# Side-chain swaps in a minibinder against bacterial mRNA interferase

Target, mRNA interferase: MKEQFDIWLVNLNPARGTEPGKIRPSVIIQTNLLNQVGHPSTLICPITSQISEDENILRVKVDQKETGLDQDSEILVDQIRALDNRRFLEKLGKISKEKALELQEKLKALMDF

Starting binder: QGVEDYPPEEQEEIYAEIEEWLKANPEELAKDKDKQSRRYYRRMYRRRGLPIPPGLADDEDDDEQ

The predicted pose of the binder on its target:
Amino acid sequence: MKEQFDIWLVNLNPARGTEPGKIRPSVIIQTNLLNQVGHPSTLICPITSQISEDENILRVKVDQKETGLDQDSEILVDQIRALDNRRFLEKLGKISKEKALELQEKLKALMDF
Amino acid sequence: QGVEDYPPEEQEEIYAEIEEWLKANPEELAKDKDKQSRRYYRRMYRRRGLPIPPGLADDEDDDEQ
């Protein structure tokens, strides 16, 4: 079952041919209340291996060692997507509790909650 | 769960859609400079027994061991 703060390899390729077909790691931010009842889509933030110099509200750094990713990466906090469950290909790992807390704080701040 | 929980026929359809898009859009594949993503694309092709597309073949040999 997909759970909040798991990292999954996902297909971001749209049904339309105009957007780039990208397979990328993403972290699940959706509440387990929805995940447990089989909600047909799942909210994620994509992960990039292109590290920025700027520490800001839009990025959370995650380590290869703790996540199962192939290299150190960053979560793109503001690039929230709802993906159909058929786009979830394989589980890669999960983020640490410390990074989950940081992500939650940045999501709240982004939304003024 | 993920794609592995779908019936085998649906698993094939899911991966075939990704493959067909990539084959039809080699320019978009070449634009994707994220090495981690490119490694996952190659792994998908190898697991399916398919030839690696030219847009992916020029990367350094990424050991899948």
């Amino acid at each position: 079952m997909k759970e909040q703060f798991d990292i999954w390899l996902v297909n971001l390729n749209p049904a339309r041919g105009t957007e780039p077909g990208k397979i990328r790691p993403s972290v699940i931010i959706q509440t387990n209340l929805l995940n447990q009842v089989g909600h047909p889509s799942t909210l994620i933030c994509p992960i990039t291996s292109q590290i920025s110099e700027d520490e800001n509200i839009l990025r959370v750094k995650v380590d290869q060692k703790e996540t199962g990713l192939d290299q150190d990466s960053e979560i793109l906090v503001d690039q929230i997507r709802a993906l159909d469950n058929r786009r979830f290909l394989e589980k890669l790992g999960k983020i640490s509790k410390e990074k989950a807390l940081e992500l939650q704080e940045k999501l709240k701040a982004l939304m003024d909650f | 769960q993920g794609v592995e929980d779908y019936p085998p026929e649906e698993q094939e359809e899911i991966y075939a859609e990704i493959e067909e898009w990539l084959k039809a859009n080699p320019e978009e594949l070449a634009k994707d400079k994220d090495k981690q993503s490119r490694r996952y694309y190659r792994r998908m092709y190898r697991r399916r027994g398919l030839p690696i597309p030219p847009g992916l073949a020029d990367d350094e040999d990424d050991d899948e061991q």

All structures and outcomes below were predicted by computation, and none was tested in an experiment.

## Round 1: R39Q and R43I

Upon swaps R39Q and R43I, the complex was predicted to form less readily. Both removed positive charge from binder helix 3, but neither design had a reliable pose, so contacts could not explain the loss. The starting design remained the reference, the best so far.

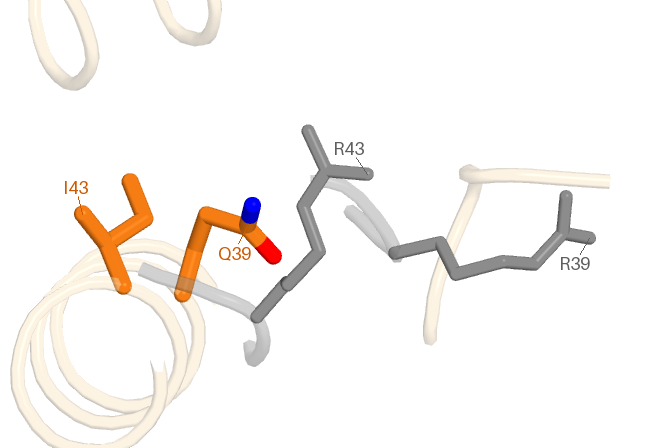
R39Q and R43I, with the old binder overlaid on the new pose, old side chains gray, new ones orange and no target residues (blue elsewhere) near enough to draw. Only one of the repeated predictions is pictured each time, with dashes for its possible hydrogen bonds; the discussion ignores those that don't recur across predictions.

## Round 2: D34N and Q36D

Due to D34N and Q36D, the modelled interaction was reinforced. A credible pose emerged, with binder Asp36 in helix 3 nestled against target Pro25, Leu69, Asp70 and Leu92. It hydrogen-bonded to the Asp70 backbone despite their like charges. Binder loop residue Asn34 only grazed the target, suggesting that Asp36 mattered more, though neither swap was isolated. Both were kept.

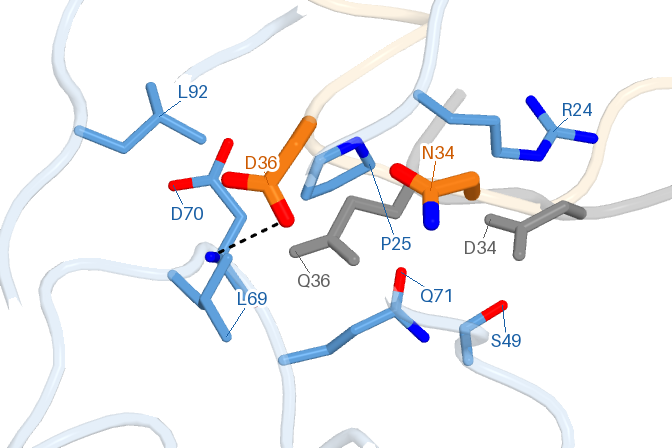
Q36D and D34N beside target Arg24, Pro25, Leu69, Asp70 and Leu92.

## Round 3: D36L

What D36L did, basically, was reduce predicted binding. Binder Leu36 retained packing only against target Leu69 and lost the hydrogen bond, although binder Ser37 gained contact with target Ile23. Leucine's side chain cannot hydrogen-bond, so this site probably suited a short polar group better. Asp36 stayed.

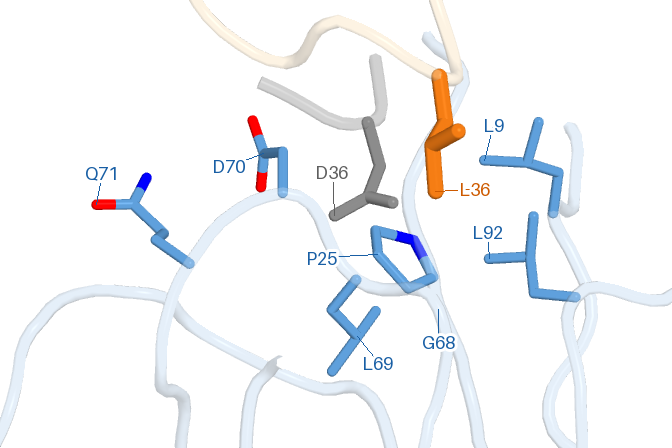
D36L among target Pro25, Leu69, Asp70 and Leu92.

## Round 4: I18T and Y41I

I18T and Y41I left the binder's predicted hold far looser than the reference's. Binder Ile18 in helix 1 had rested on target Ile23 and Leu89, while binder Tyr41 in helix 3 had packed against Ile23 and hydrogen-bonded to its backbone. No dependable pose remained, perhaps because smaller side chains covered this hydrophobic patch poorly. Both swaps were dropped.

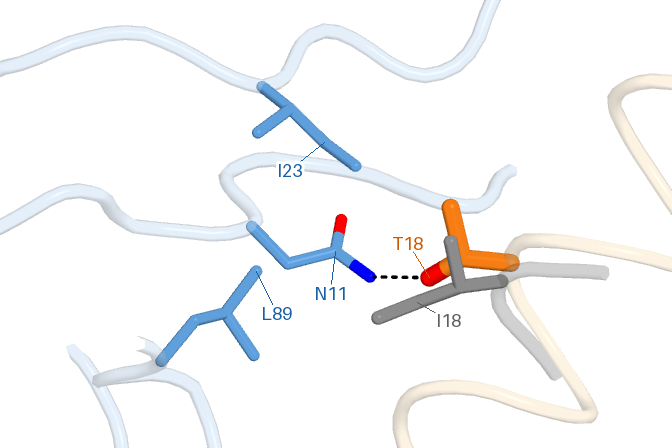
I18T near target Asn11, Ile23 and Leu89.

## Round 5: K33G

With the reference as the baseline, K33G greatly raised predicted affinity. This binder loop position only brushed target Gln71 before and after, but binder Trp21 gained packing against target Ile23. Glycine's flexibility may have let the helices settle better. The swap was kept.

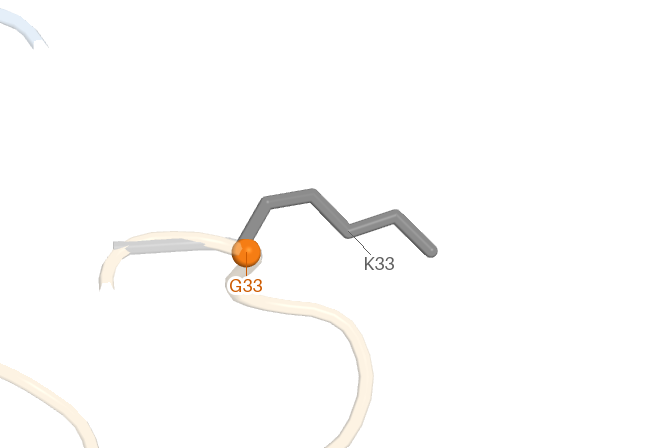
K33G, with no target residue near enough to draw.

## Round 6: I18F and D36Q

Upon I18F and D36Q, the modelled complex formed far less readily. Binder Ile18 had touched target Leu89, and binder Asp36 had bonded to the backbone of target Asp70; now the pose was uncertain. Either larger side chain might have fitted poorly. The reference stood.

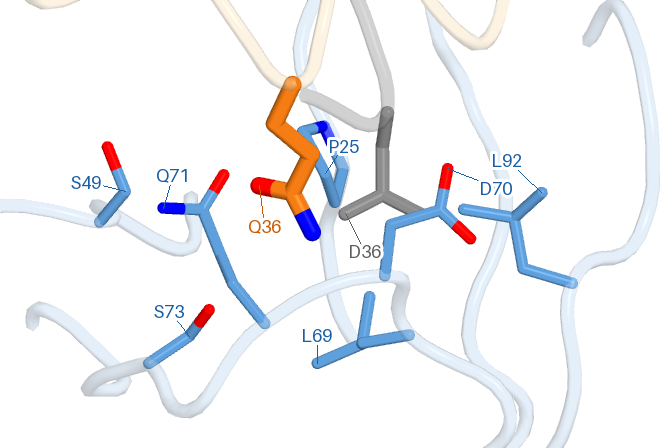
D36Q overlaid on the earlier pose, near target Pro25, Leu69, Asp70 and Leu92.

## Round 7: Q1W and R39I

Due to Q1W and R39I, the predicted interaction was severely undermined. The binder's terminal Gln1 had made only glancing contacts, whereas its Arg39 had formed a salt bridge with target Asp70. Losing that pairing may explain why no reliable pose survived, though the bulky tryptophan could have contributed. Neither swap was kept.

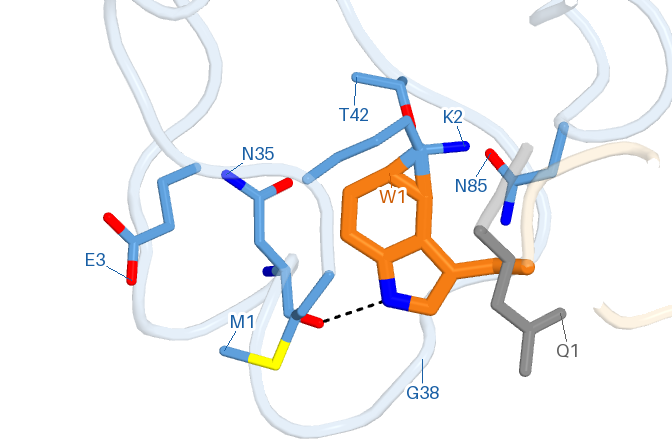
Q1W near target Met1, Lys2 and Asn85.

## Round 8: E10Q and Y41E

What E10Q and Y41E did was sharply reduce computed binding. Binder position 10 in helix 1 still skimmed target Arg86, and position 41 still met target Ile23, but the pose shifted. Despite new contacts elsewhere, binder Trp21 left target Lys22 and Ile23, and binder Asp32 lost its salt bridge to target Arg24. A charge against hydrophobic Ile23 was plausibly unfavorable. Both swaps were discarded.

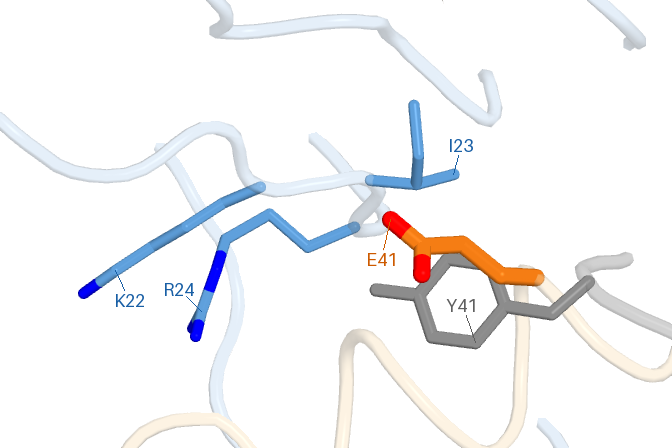
Y41E beside target Lys22, Ile23 and Arg24.

## Round 9: E10K and Y40A

Against the reference, E10K and Y40A greatly lowered predicted affinity. Binder Tyr40 in helix 3 had covered target Leu9, Ile23 and Leu89, a patch alanine was probably too small to span. Binder Lys10 might also have repelled target Arg86. The pose became unreliable, and the reference stayed.

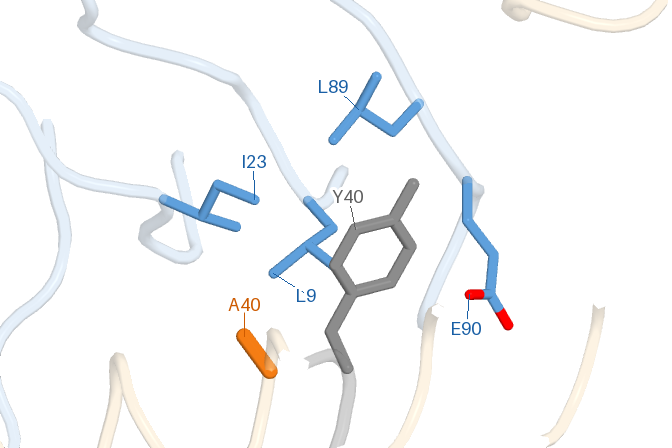
Y40A facing target Leu9, Ile23, Leu89 and Glu90.

## Round 10: W21I and R48M

Upon W21I and R48M, the complex was predicted to form more readily. In binder helix 1, Trp21 had lain against target Gly21, Lys22 and Ile23; Ile21 met target Asn13 instead. Binder Glu17 gained a hydrogen bond to target Asn11, while binder Asn34 lost packing against target Arg24. Position 48 in helix 3 made no lasting contact either way, so helix 1 may have reseated, though neither swap was tested alone. Both were kept.

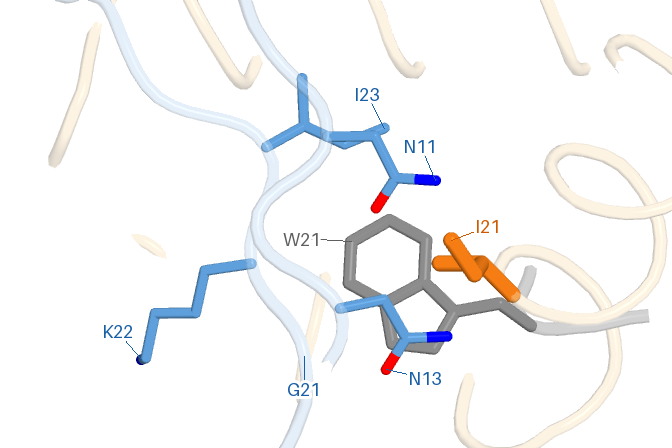
W21I near target Asn11, Asn13, Gly21, Lys22 and Ile23.

## Round 11: I14D and N34Y

Due to I14D and N34Y, the modelled interaction was badly undermined. Binder Ile14 in helix 1 had leaned on target Arg86, and binder Asn34 on target Pro25. Lost nonpolar packing or a crowded loop could explain why the variant had no trustworthy pose. It was set aside.

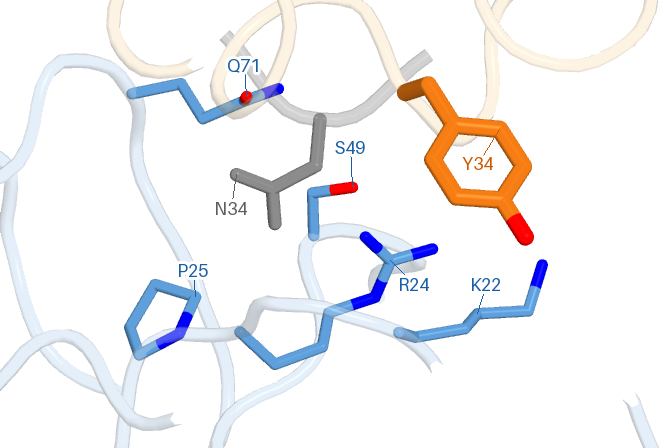
N34Y overlaid on the earlier pose, near target Arg24, Pro25, Ser49 and Gln71.

## Round 12: Y40E and R43N

What Y40E and R43N did, basically, was cut predicted binding steeply. Binder Tyr40's ring over target Leu9, Ile23 and Leu89 gave way to a charge, and binder Arg43, which had paired with target Glu90, became neutral. Either change could have caused the loss of a clear pose. Neither was retained.

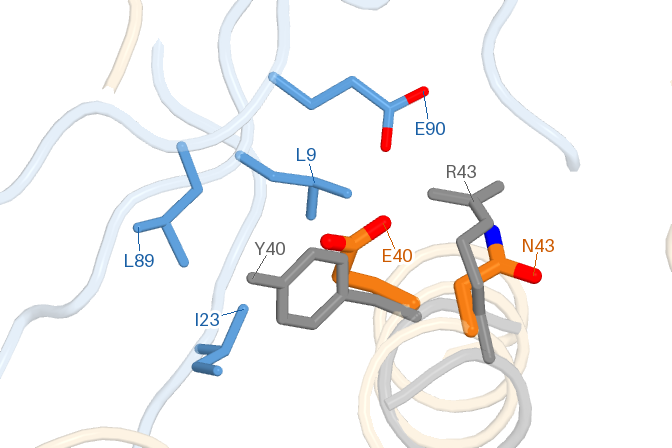
Y40E and R43N beside target Leu9, Ile23, Leu89 and Glu90.

## Round 13: E10Q and R39Q

E10Q and R39Q left the computed hold looser than the reference's. Binder Glu10 and Arg39 had formed salt bridges with target Arg86 and Asp70, respectively. The neutral glutamines scarcely reached those partners, suggesting that charge pairing helped at one or both sites. The reference was unchanged.

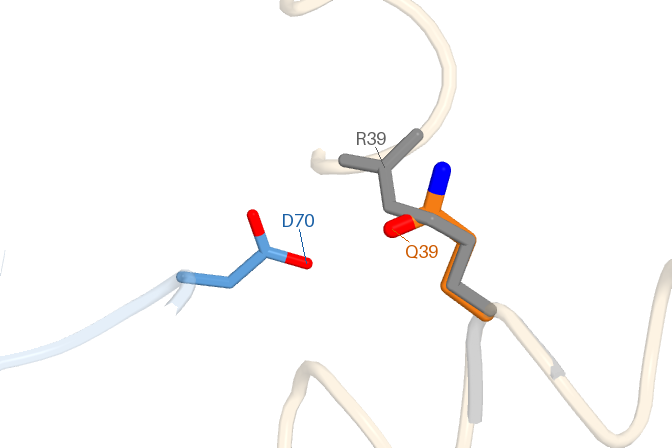
R39Q beside target Asp70.

## Round 14: E13P and I18L

With the reference as the baseline, E13P and I18L raised predicted affinity. Binder Leu18 met target Leu89 as isoleucine had, while Pro13 in helix 1 made no stable contact. The salt bridges from binder Glu13 and Glu10 to target Arg86 disappeared, as did binder Tyr41's hydrogen bond to target Ile23.

In exchange, binder Gln1 formed a backbone hydrogen bond with target Lys91, and binder Tyr6 engaged target Asn85 and the Phe88 backbone. Proline may have reshaped helix 1 and repositioned the N-terminus, but its effect was not isolated. Both swaps were kept.

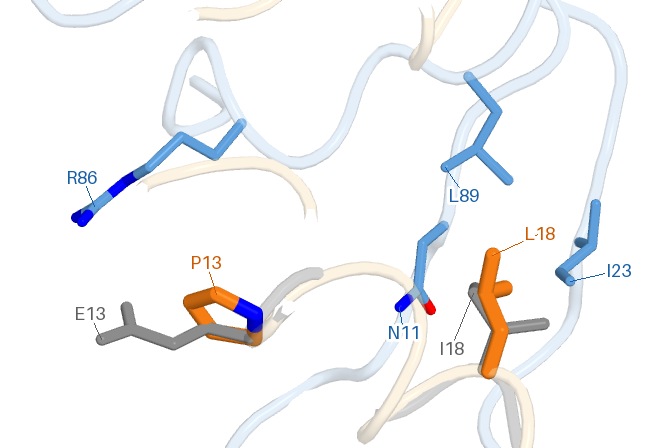
I18L and E13P near target Asn11, Ile23, Arg86 and Leu89.

## Round 15: Y6D and K35E

Upon Y6D and K35E, the modelled complex formed far less readily. Binder loop residue Tyr6 had packed against target Asn85 and Arg86 and hydrogen-bonded to the backbones of Asn85 and Phe88. Asp6 held no steady contact, and binder Gln1 and Val3 lost their backbone bonds to target Lys91 and Leu89. Binder position 35 in helix 3 kept its contacts with target Gln71, making Y6D the likelier cause. Both were dropped.

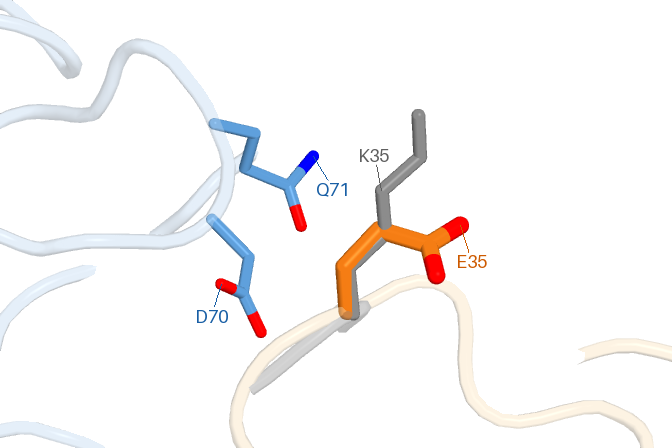
K35E beside target Asp70 and Gln71.

## Round 16: E28P and D32N

Due to E28P and D32N, the predicted interaction was strongly undermined. Binder loop residue Asp32 lost the charge that had paired it with target Arg24. Binder Glu28 had made no persistent contact, but proline could have distorted helix 2. No convincing pose remained, and neither swap was kept.

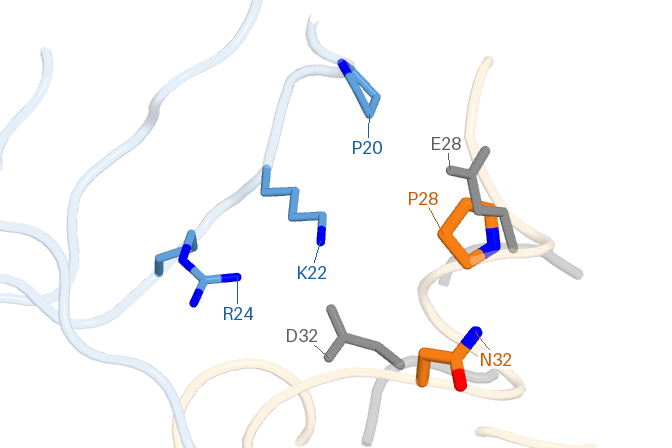
D32N and E28P near target Pro20, Lys22 and Arg24.

## What the target favored

The best design, from round 14, carried D34N, Q36D, K33G, W21I, R48M, E13P and I18L. It was predicted to bind far better than the start, with a confidently modelled interface.

Final binder: QGVEDYPPEEQEPIYAELEEILKANPEELAKDGNKDSRRYYRRMYRRMGLPIPPGLADDEDDDEQ

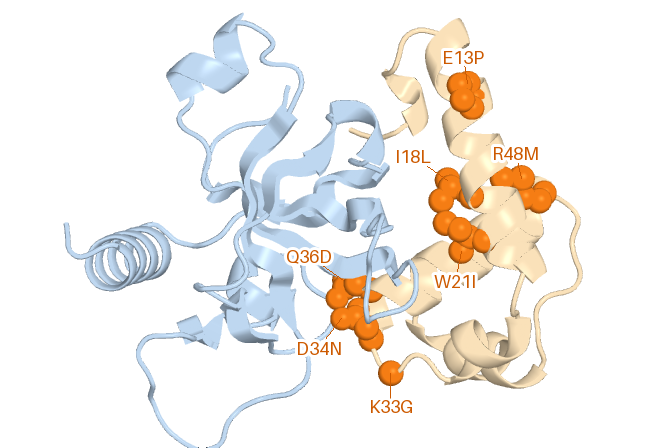
The final complex, with the target pale blue, the binder pale orange and side chains differing from the start as orange spheres.

The predictions favored covering target Leu9, Ile23 and Leu89 with a medium aliphatic residue at binder position 18 and tyrosines at 40 and 41. Around that patch they favored complementary charges: binder Glu17 with target Arg87, binder Asp32 with target Arg24, and binder Arg39 and Arg43 with the target's acidic Asp70 and Glu90 region. They also favored a short, hydrogen-bonding aspartate at binder position 36 and glycine at 33, the only choices tested singly.

Toward its N-terminus, the preferred binder paired the backbones of Gln1 and Val3 with the target's strand, and laid Tyr6 and Ile14 against target Arg86. Judging mostly from paired swaps, the predictions argued against shrinking or charging the tyrosines, putting polar residues at 14 or 18, and neutralizing binder Asp32, Arg39 or Arg43.